Changing a nanobody against an RNase H type-1 domain-containing protein

The target was an RNase H type-1 domain-containing protein, or possibly one domain of it, with this sequence: MKLSIHTDGGSRGNPGISGGGVVVENQLAEVIFEKAIYFGEKTNNEAEYLALINALTWLKDFSDNNKLEQVDFYLDSKLVVEQMQKNWKIKEPRLRELAQQGWEIINSLPYSVFFHHVLRHKNTQADLLANQAMDSQGL

The starting nanobody, numbered sequentially along the chain, was: QVQLQESGGGLVQPGGSLRLSCAASGSISSFDMMGWYRQAPGKQRELVAAIGSEGKTKYADSVKGRFTISRDNAKNTVYLQMNSLKPEDTAVYYCTAFSEVLQAAYWGQGTQVTVSS

This is the structural model for those sequences.
């Protein structure tokens, strides 16, 4: 089985009210899991990482009962993609800690995980979920 | 499984009014938020109005004073009264519901609103 996972995170202010979205699709482009998460007050980059970590946490649990061959992650954050690929140095301690959590999960998986940077218009469902989680605050 | 069904869209002249309604059915009987988003051709889907379970509301700046959201919790239904409609309000309007406990968002199929002479 191969999965495509889209994540997005953002905040209203930097830092500010923040949220994330996770969308998991199978090889037939059928959505098998979605999540909309409120993160509290975070920076934009923290929210992007937290959305990714939530997706990786789901993936690890899903792998216990499903045989996976490959998982492709799609993010509209070039910073997170390049940092997770170890192409860019992570200077901010909070982001480094989050990246390390992500790598620990990936290293525990018996299959390949890949990261892809995509334009925002190719990440619209994850973006909607993140915005919906943020929009619900204060109601 | 949750299903959202919109109704009330259509063609209207500038300055006219429409009332949208959206009923939620399925295994979940209450939501922390219900609301309306819209998507115009070539644009991203944007919040129009939202209402919480206790009746607090939020509106996009572009619709404040013209649109009113309301909710009937007993019917699990949300309404959008749209007055003083402008051509710029032309879009597909999507009903949505959100459960914080389930961290889940649900969407309707959308209803077309067209404001034209």

All structures and outcomes here were computed rather than measured, so every statement about binding is a prediction from a modeled interface.

The first mutant was M33H, in CDR1 of the nanobody. The original methionine rested against Q132, S136 and L139 of the target, where a helix ends and runs into a loop. Predicted affinity fell sharply, and the mutant could not be placed on the target with confidence. Methionine is flexible and largely nonpolar, and a rigid, polar histidine ring probably could not follow the same surface. We kept the starting design as the parent sequence, the one on which the next change was made.

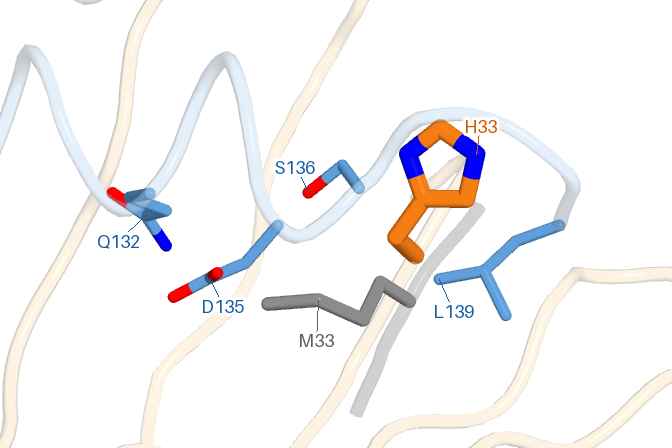
M33H near target residues Q132, D135, S136 and L139, with the old side chain in gray, the new one in orange and the target's residues in blue. These views use one predicted model apiece and draw its polar contacts as dashes; the discussion ignores those that don't recur across predictions.

Also in CDR1 came S30R, at a serine that had no lasting contact with the target. Predicted affinity was essentially unchanged. The arginine found no steady partner either, and elsewhere the nanobody's F98 lost touch with target A133. A long, charged side chain seemed to offer little with nothing to pair with, and the serine stayed.

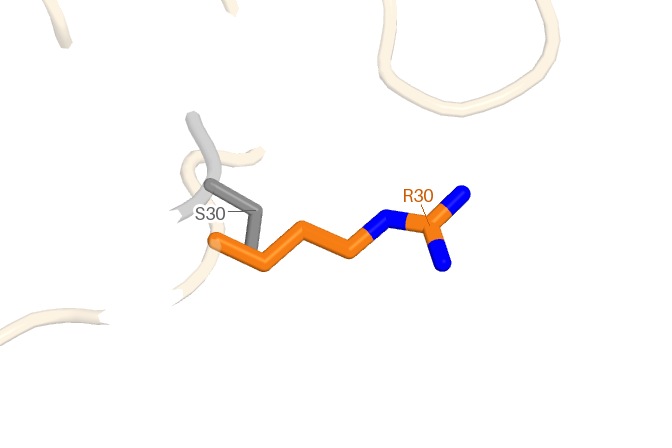
S30R, with no target residue close enough to be drawn.

In CDR2, G52K put a lysine in place of a glycine that only grazed L139 of the target. This mutant was predicted to bind far more weakly, and it had no reliable bound structure. Glycine has no side chain, so one plausible reading was that the site lacked room for one. The change was dropped.

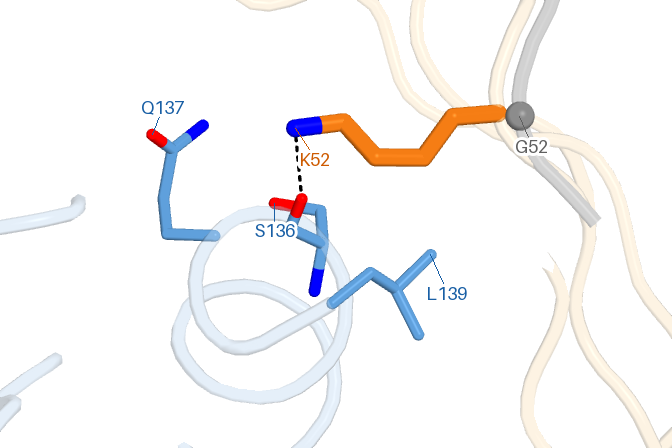
G52K, shown with target residues S136, Q137 and L139.

T96H took us to the base of CDR3, where the threonine made a hydrogen bond to Q132 on the target helix. The calculation strongly disfavored it, and the binding mode became uncertain. Histidine can form hydrogen bonds too, but it is bulkier and holds its polar atoms farther from the backbone, which likely spoiled a fit suited to a short side chain. We stayed with threonine.

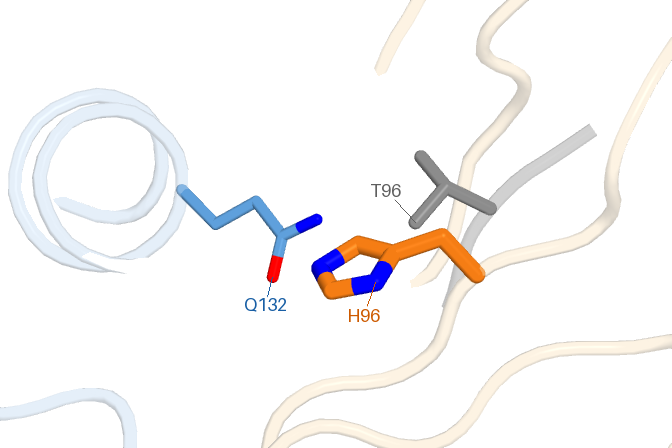
T96H beside target residue Q132.

With G52I, the CDR2 glycine at the edge of target L139 became isoleucine. Predicted affinity fell steeply, and no dependable complex emerged. You might expect isoleucine to pair well with a leucine, but nonpolar contact helps only if the side chain fits. Since an uncharged residue had fared as poorly as lysine, charge alone was an unlikely explanation, and the glycine remained.

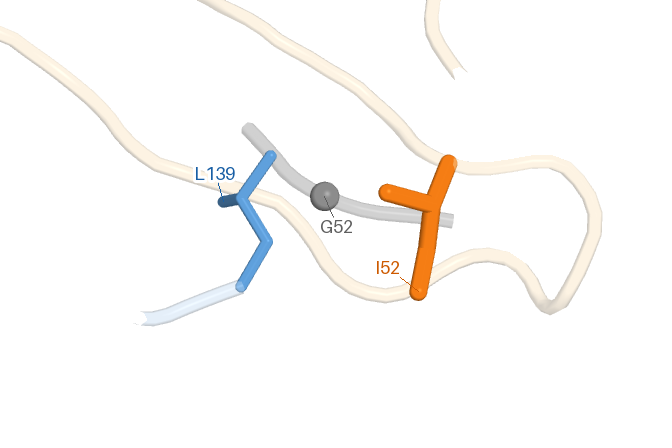
G52I and the target's L139.

Q103L changed a CDR3 residue lying along a strand of the target. The glutamine hydrogen-bonded to K35, lay against K35 and I37, and formed a backbone-to-backbone hydrogen bond with A36. The mutant was heavily disfavored by the calculation, which could not settle on how it sat. Leucine might have suited I37, but it has no polar tip to offer K35, and that loss may have mattered. It was not carried forward.

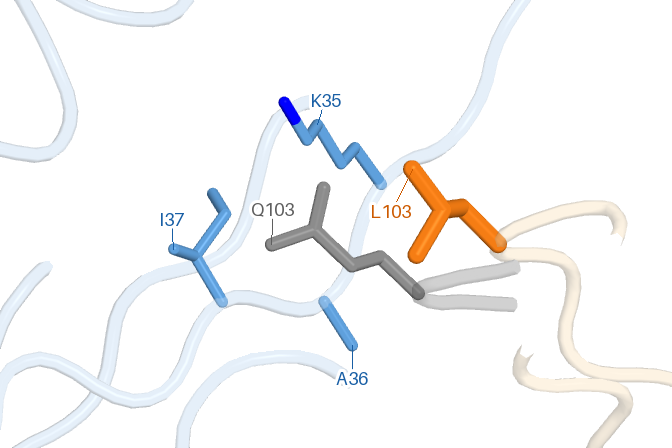
Q103L alongside target residues K35, A36 and I37.

G52A added just a methyl group to the nanobody glycine that brushed target L139. This design was predicted to bind much more weakly, with no trustworthy placement on the target. So even the smallest side chain was costly. Either space was very tight, or the backbone needed a conformation that glycine adopts more easily than other residues. The parent sequence stood.

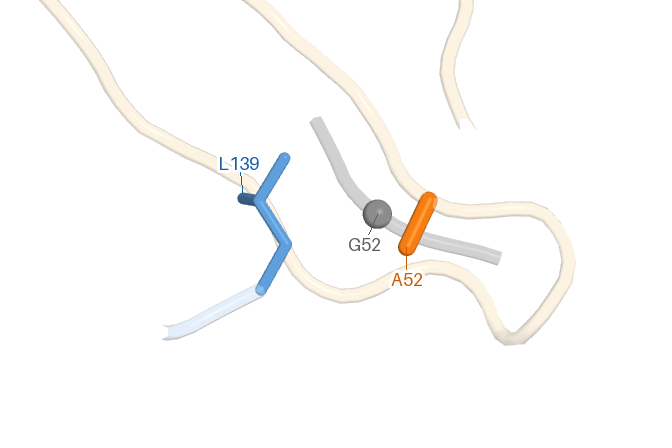
G52A next to target residue L139.

Farther along CDR2 was K58P. This lysine donated hydrogen bonds to the backbone of target D135 and Q137 and leaned on L139. Predicted affinity fell a long way, and the model gave no convincing arrangement of the two proteins. A lysine amine suits the backbone carbonyls exposed at the end of a helix. Proline cannot supply those bonds and may also have distorted the nanobody's own backbone, so the lysine was retained.

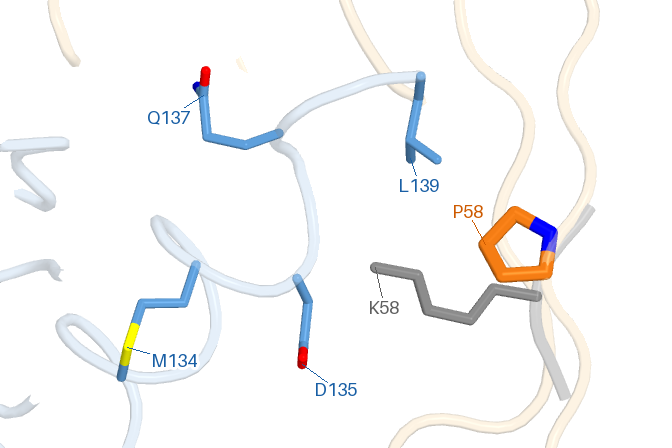
K58P with target residues M134, D135, Q137 and L139.

Q103E swapped an amide for a carboxylate at the CDR3 glutamine that hydrogen-bonded to target K35, touched I37 and paired with the backbone of A36. Predicted affinity rose. The glutamate formed a salt bridge with K35 while preserving the packing on K35 and I37 and the backbone bond to A36. Elsewhere, the nanobody's M33 gained contact with target D135, and its E100 gained a hydrogen bond to Q137. Glutamate has nearly the shape of glutamine, so it probably added a complementary charge without disturbing the fit. This mutant became the parent sequence.

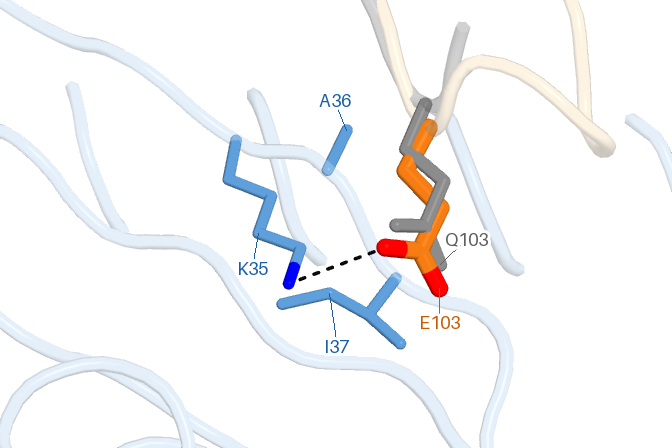
Q103E against the target's K35, A36 and I37.

On that background came Y106R, at a CDR3 tyrosine that had only marginal contact with target Q132. The calculation neither favored nor disfavored it to any real degree. The arginine made no persistent contact with the target, suggesting that this side chain contributed little to the interface. We kept the tyrosine.

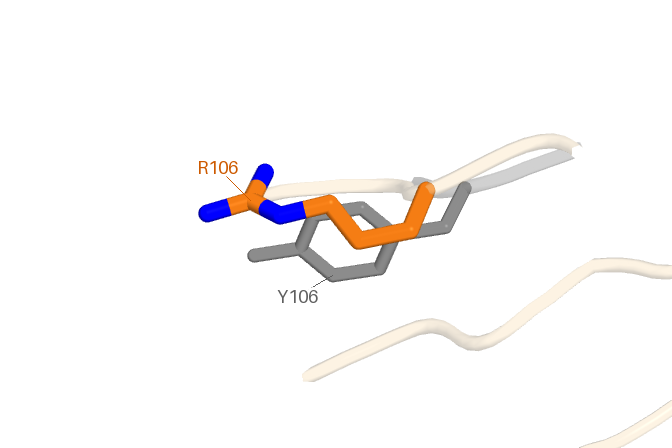
Y106R, with no target residue near enough to appear.

E103V replaced the nanobody glutamate that bridged to target K35, packed along K35 and I37, and bonded to the A36 backbone. The result was predicted to bind far more weakly, and its position on the target was unresolved. Valine is common in strands, but it is short and nonpolar, and like leucine it could offer the lysine neither a charge nor a hydrogen bond. The glutamate stayed.

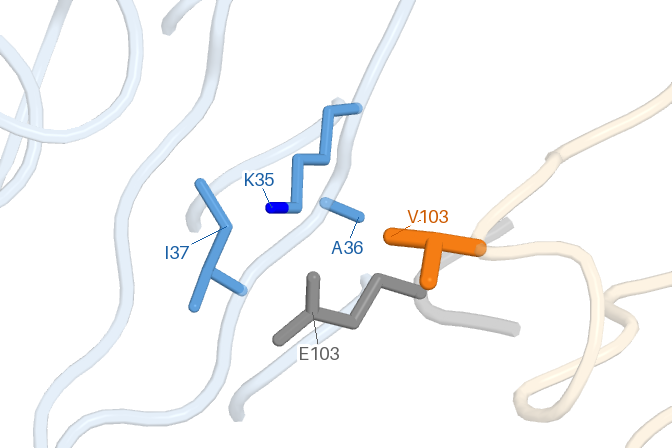
E103V, shown with K35, A36 and I37 of the target.

E103D shortened that same side chain by one carbon, at the point where it met target K35, A36 and I37. Predicted affinity fell sharply. The aspartate still touched K35 and still formed the salt bridge, but the contact with I37 and the backbone hydrogen bond to A36 were gone. So charge was not enough. The shorter residue may have reached the lysine only by pulling the loop out of line with the strand, and we did not keep it.

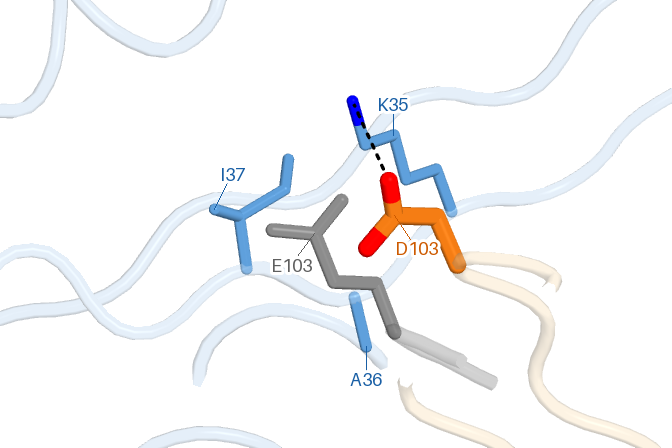
E103D near target residues K35, A36 and I37.

F98Y added a hydroxyl to a CDR3 phenylalanine that sat between the target's strand and helix, against A36, A133 and S136. This mutant was predicted to bind more tightly. The ring held on to those contacts, and the tyrosine now made a hydrogen bond to the backbone of A36. The likely lesson was that a well-placed ring could gain a polar bond without giving up its packing. The parent sequence now carried both Q103E and F98Y.

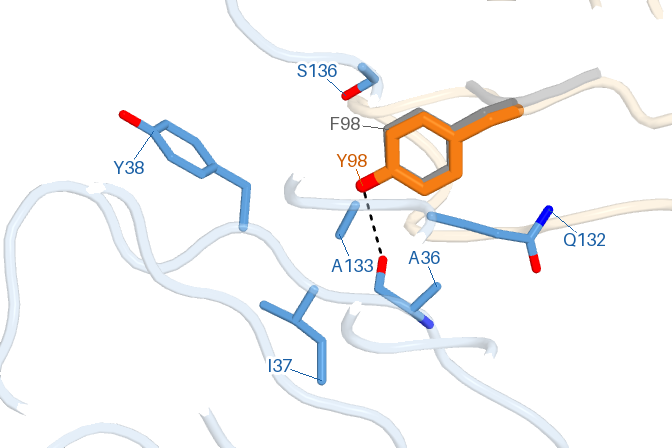
F98Y among target residues A36, I37, Y38, Q132, A133 and S136.

E103W then put a large aromatic ring in place of the glutamate that paired with target K35 and lay along A36 and I37. The calculation disfavored it by a wide margin. Tryptophan still packed against K35 and I37 and kept the backbone bond to A36, but the salt bridge was lost. The nanobody's M33 also lost contact with target D135, and its E100 lost the bond to Q137. Packing apparently could not substitute for a polar partner to the lysine, and the change was discarded.

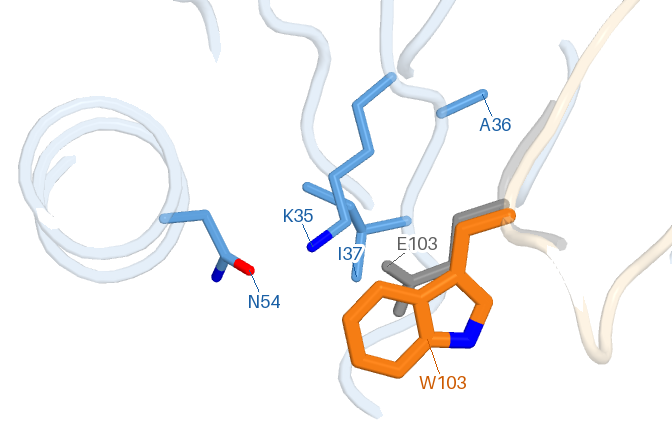
E103W with target residues K35, A36, I37 and N54.

G52S placed a small polar side chain at the CDR2 glycine that skimmed target L139. Predicted affinity fell greatly. This time there was a modeled complex to inspect, and the serine actually packed against L139, so the contacts did not explain the loss. Taken with lysine, isoleucine and alanine, it suggested a need for glycine itself, whether for space or for backbone shape. The parent sequence was unchanged.

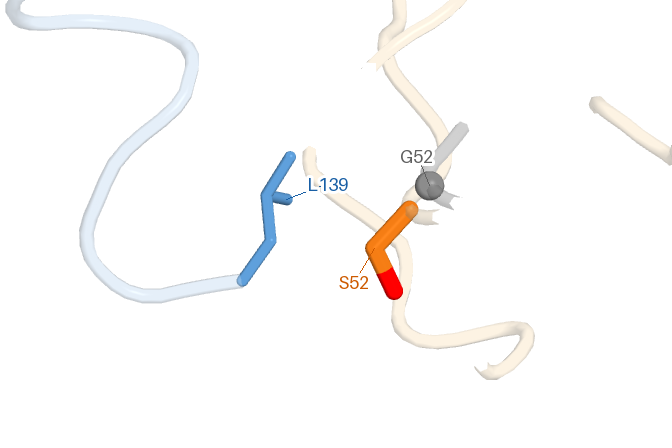
G52S beside the target's L139.

T96E lengthened and charged the CDR3 residue that hydrogen-bonded to target Q132. It was predicted to bind much more weakly. The glutamate made its own hydrogen bond to Q132, but the nanobody's framework residue W107 lost its bond to that same glutamine. As with histidine, a larger side chain may have crowded the arrangement around Q132, and threonine was retained.

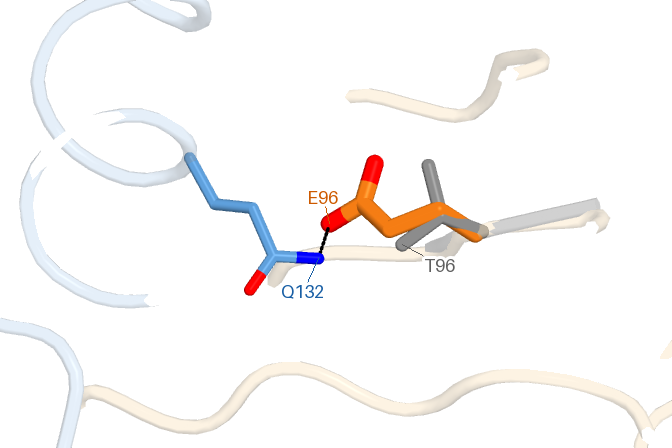
T96E and target residue Q132.

I51V trimmed a carbon from a CDR2 isoleucine that had only glancing contact with target L139. Predicted affinity held about level. Valine was just as peripheral to L139, as one might expect from a conservative change at the margin of the site, and the isoleucine stayed.

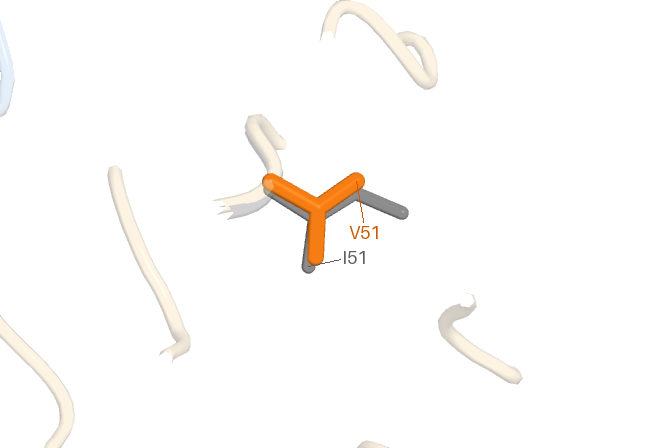
I51V, with no target residue within range to be drawn.

The best design overall was therefore the starting nanobody with F98Y and Q103E. It was predicted to bind far more tightly than the start, with a confidently modeled interface, and its sequence was: QVQLQESGGGLVQPGGSLRLSCAASGSISSFDMMGWYRQAPGKQRELVAAIGSEGKTKYADSVKGRFTISRDNAKNTVYLQMNSLKPEDTAVYYCTAYSEVLEAAYWGQGTQVTVSS

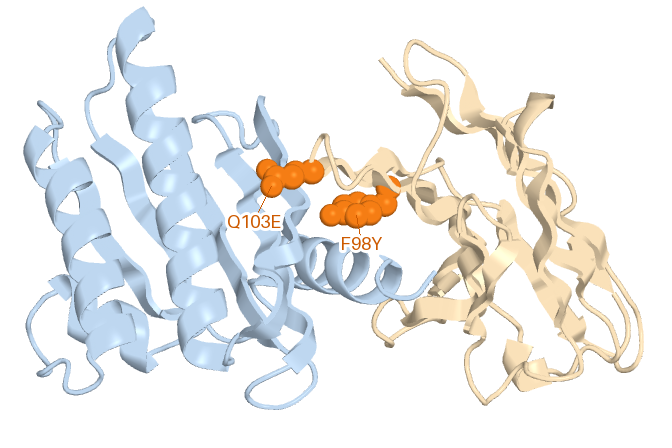
The whole final complex, with the target in pale blue, the nanobody in pale orange and the changed side chains, Y98 and E103, as orange spheres.

So what did this target want from a binder? Along its strand, the predictions favored glutamate at nanobody position 103, charged to pair with K35 and long enough to preserve contact with I37 and the A36 backbone. Between strand and helix, they favored tyrosine at 98, packing on A36, A133 and S136 while bonding to the backbone. At the helix and the loop beyond it, they favored a small polar threonine at 96 for Q132, a flexible methionine at 33 against D135, S136 and L139, a lysine at 58 for the target's backbone, and glycine at 52.

The rest of the modeled interface was never varied. The nanobody's K56 and E100 hydrogen-bonded to target G138 and Q137, while its framework residues Y37, R45, L47 and W107 covered the helix at L128, Q132 and D135.

The predictions argued against a shorter or hydrophobic residue at 103, larger residues at 96, histidine at 33, proline at 58 and every side chain tried at 52. The changes at 30, 51 and 106 made little difference. What the calculation favored were small chemical changes that kept an existing shape and gave a nearby polar group on the target a better partner.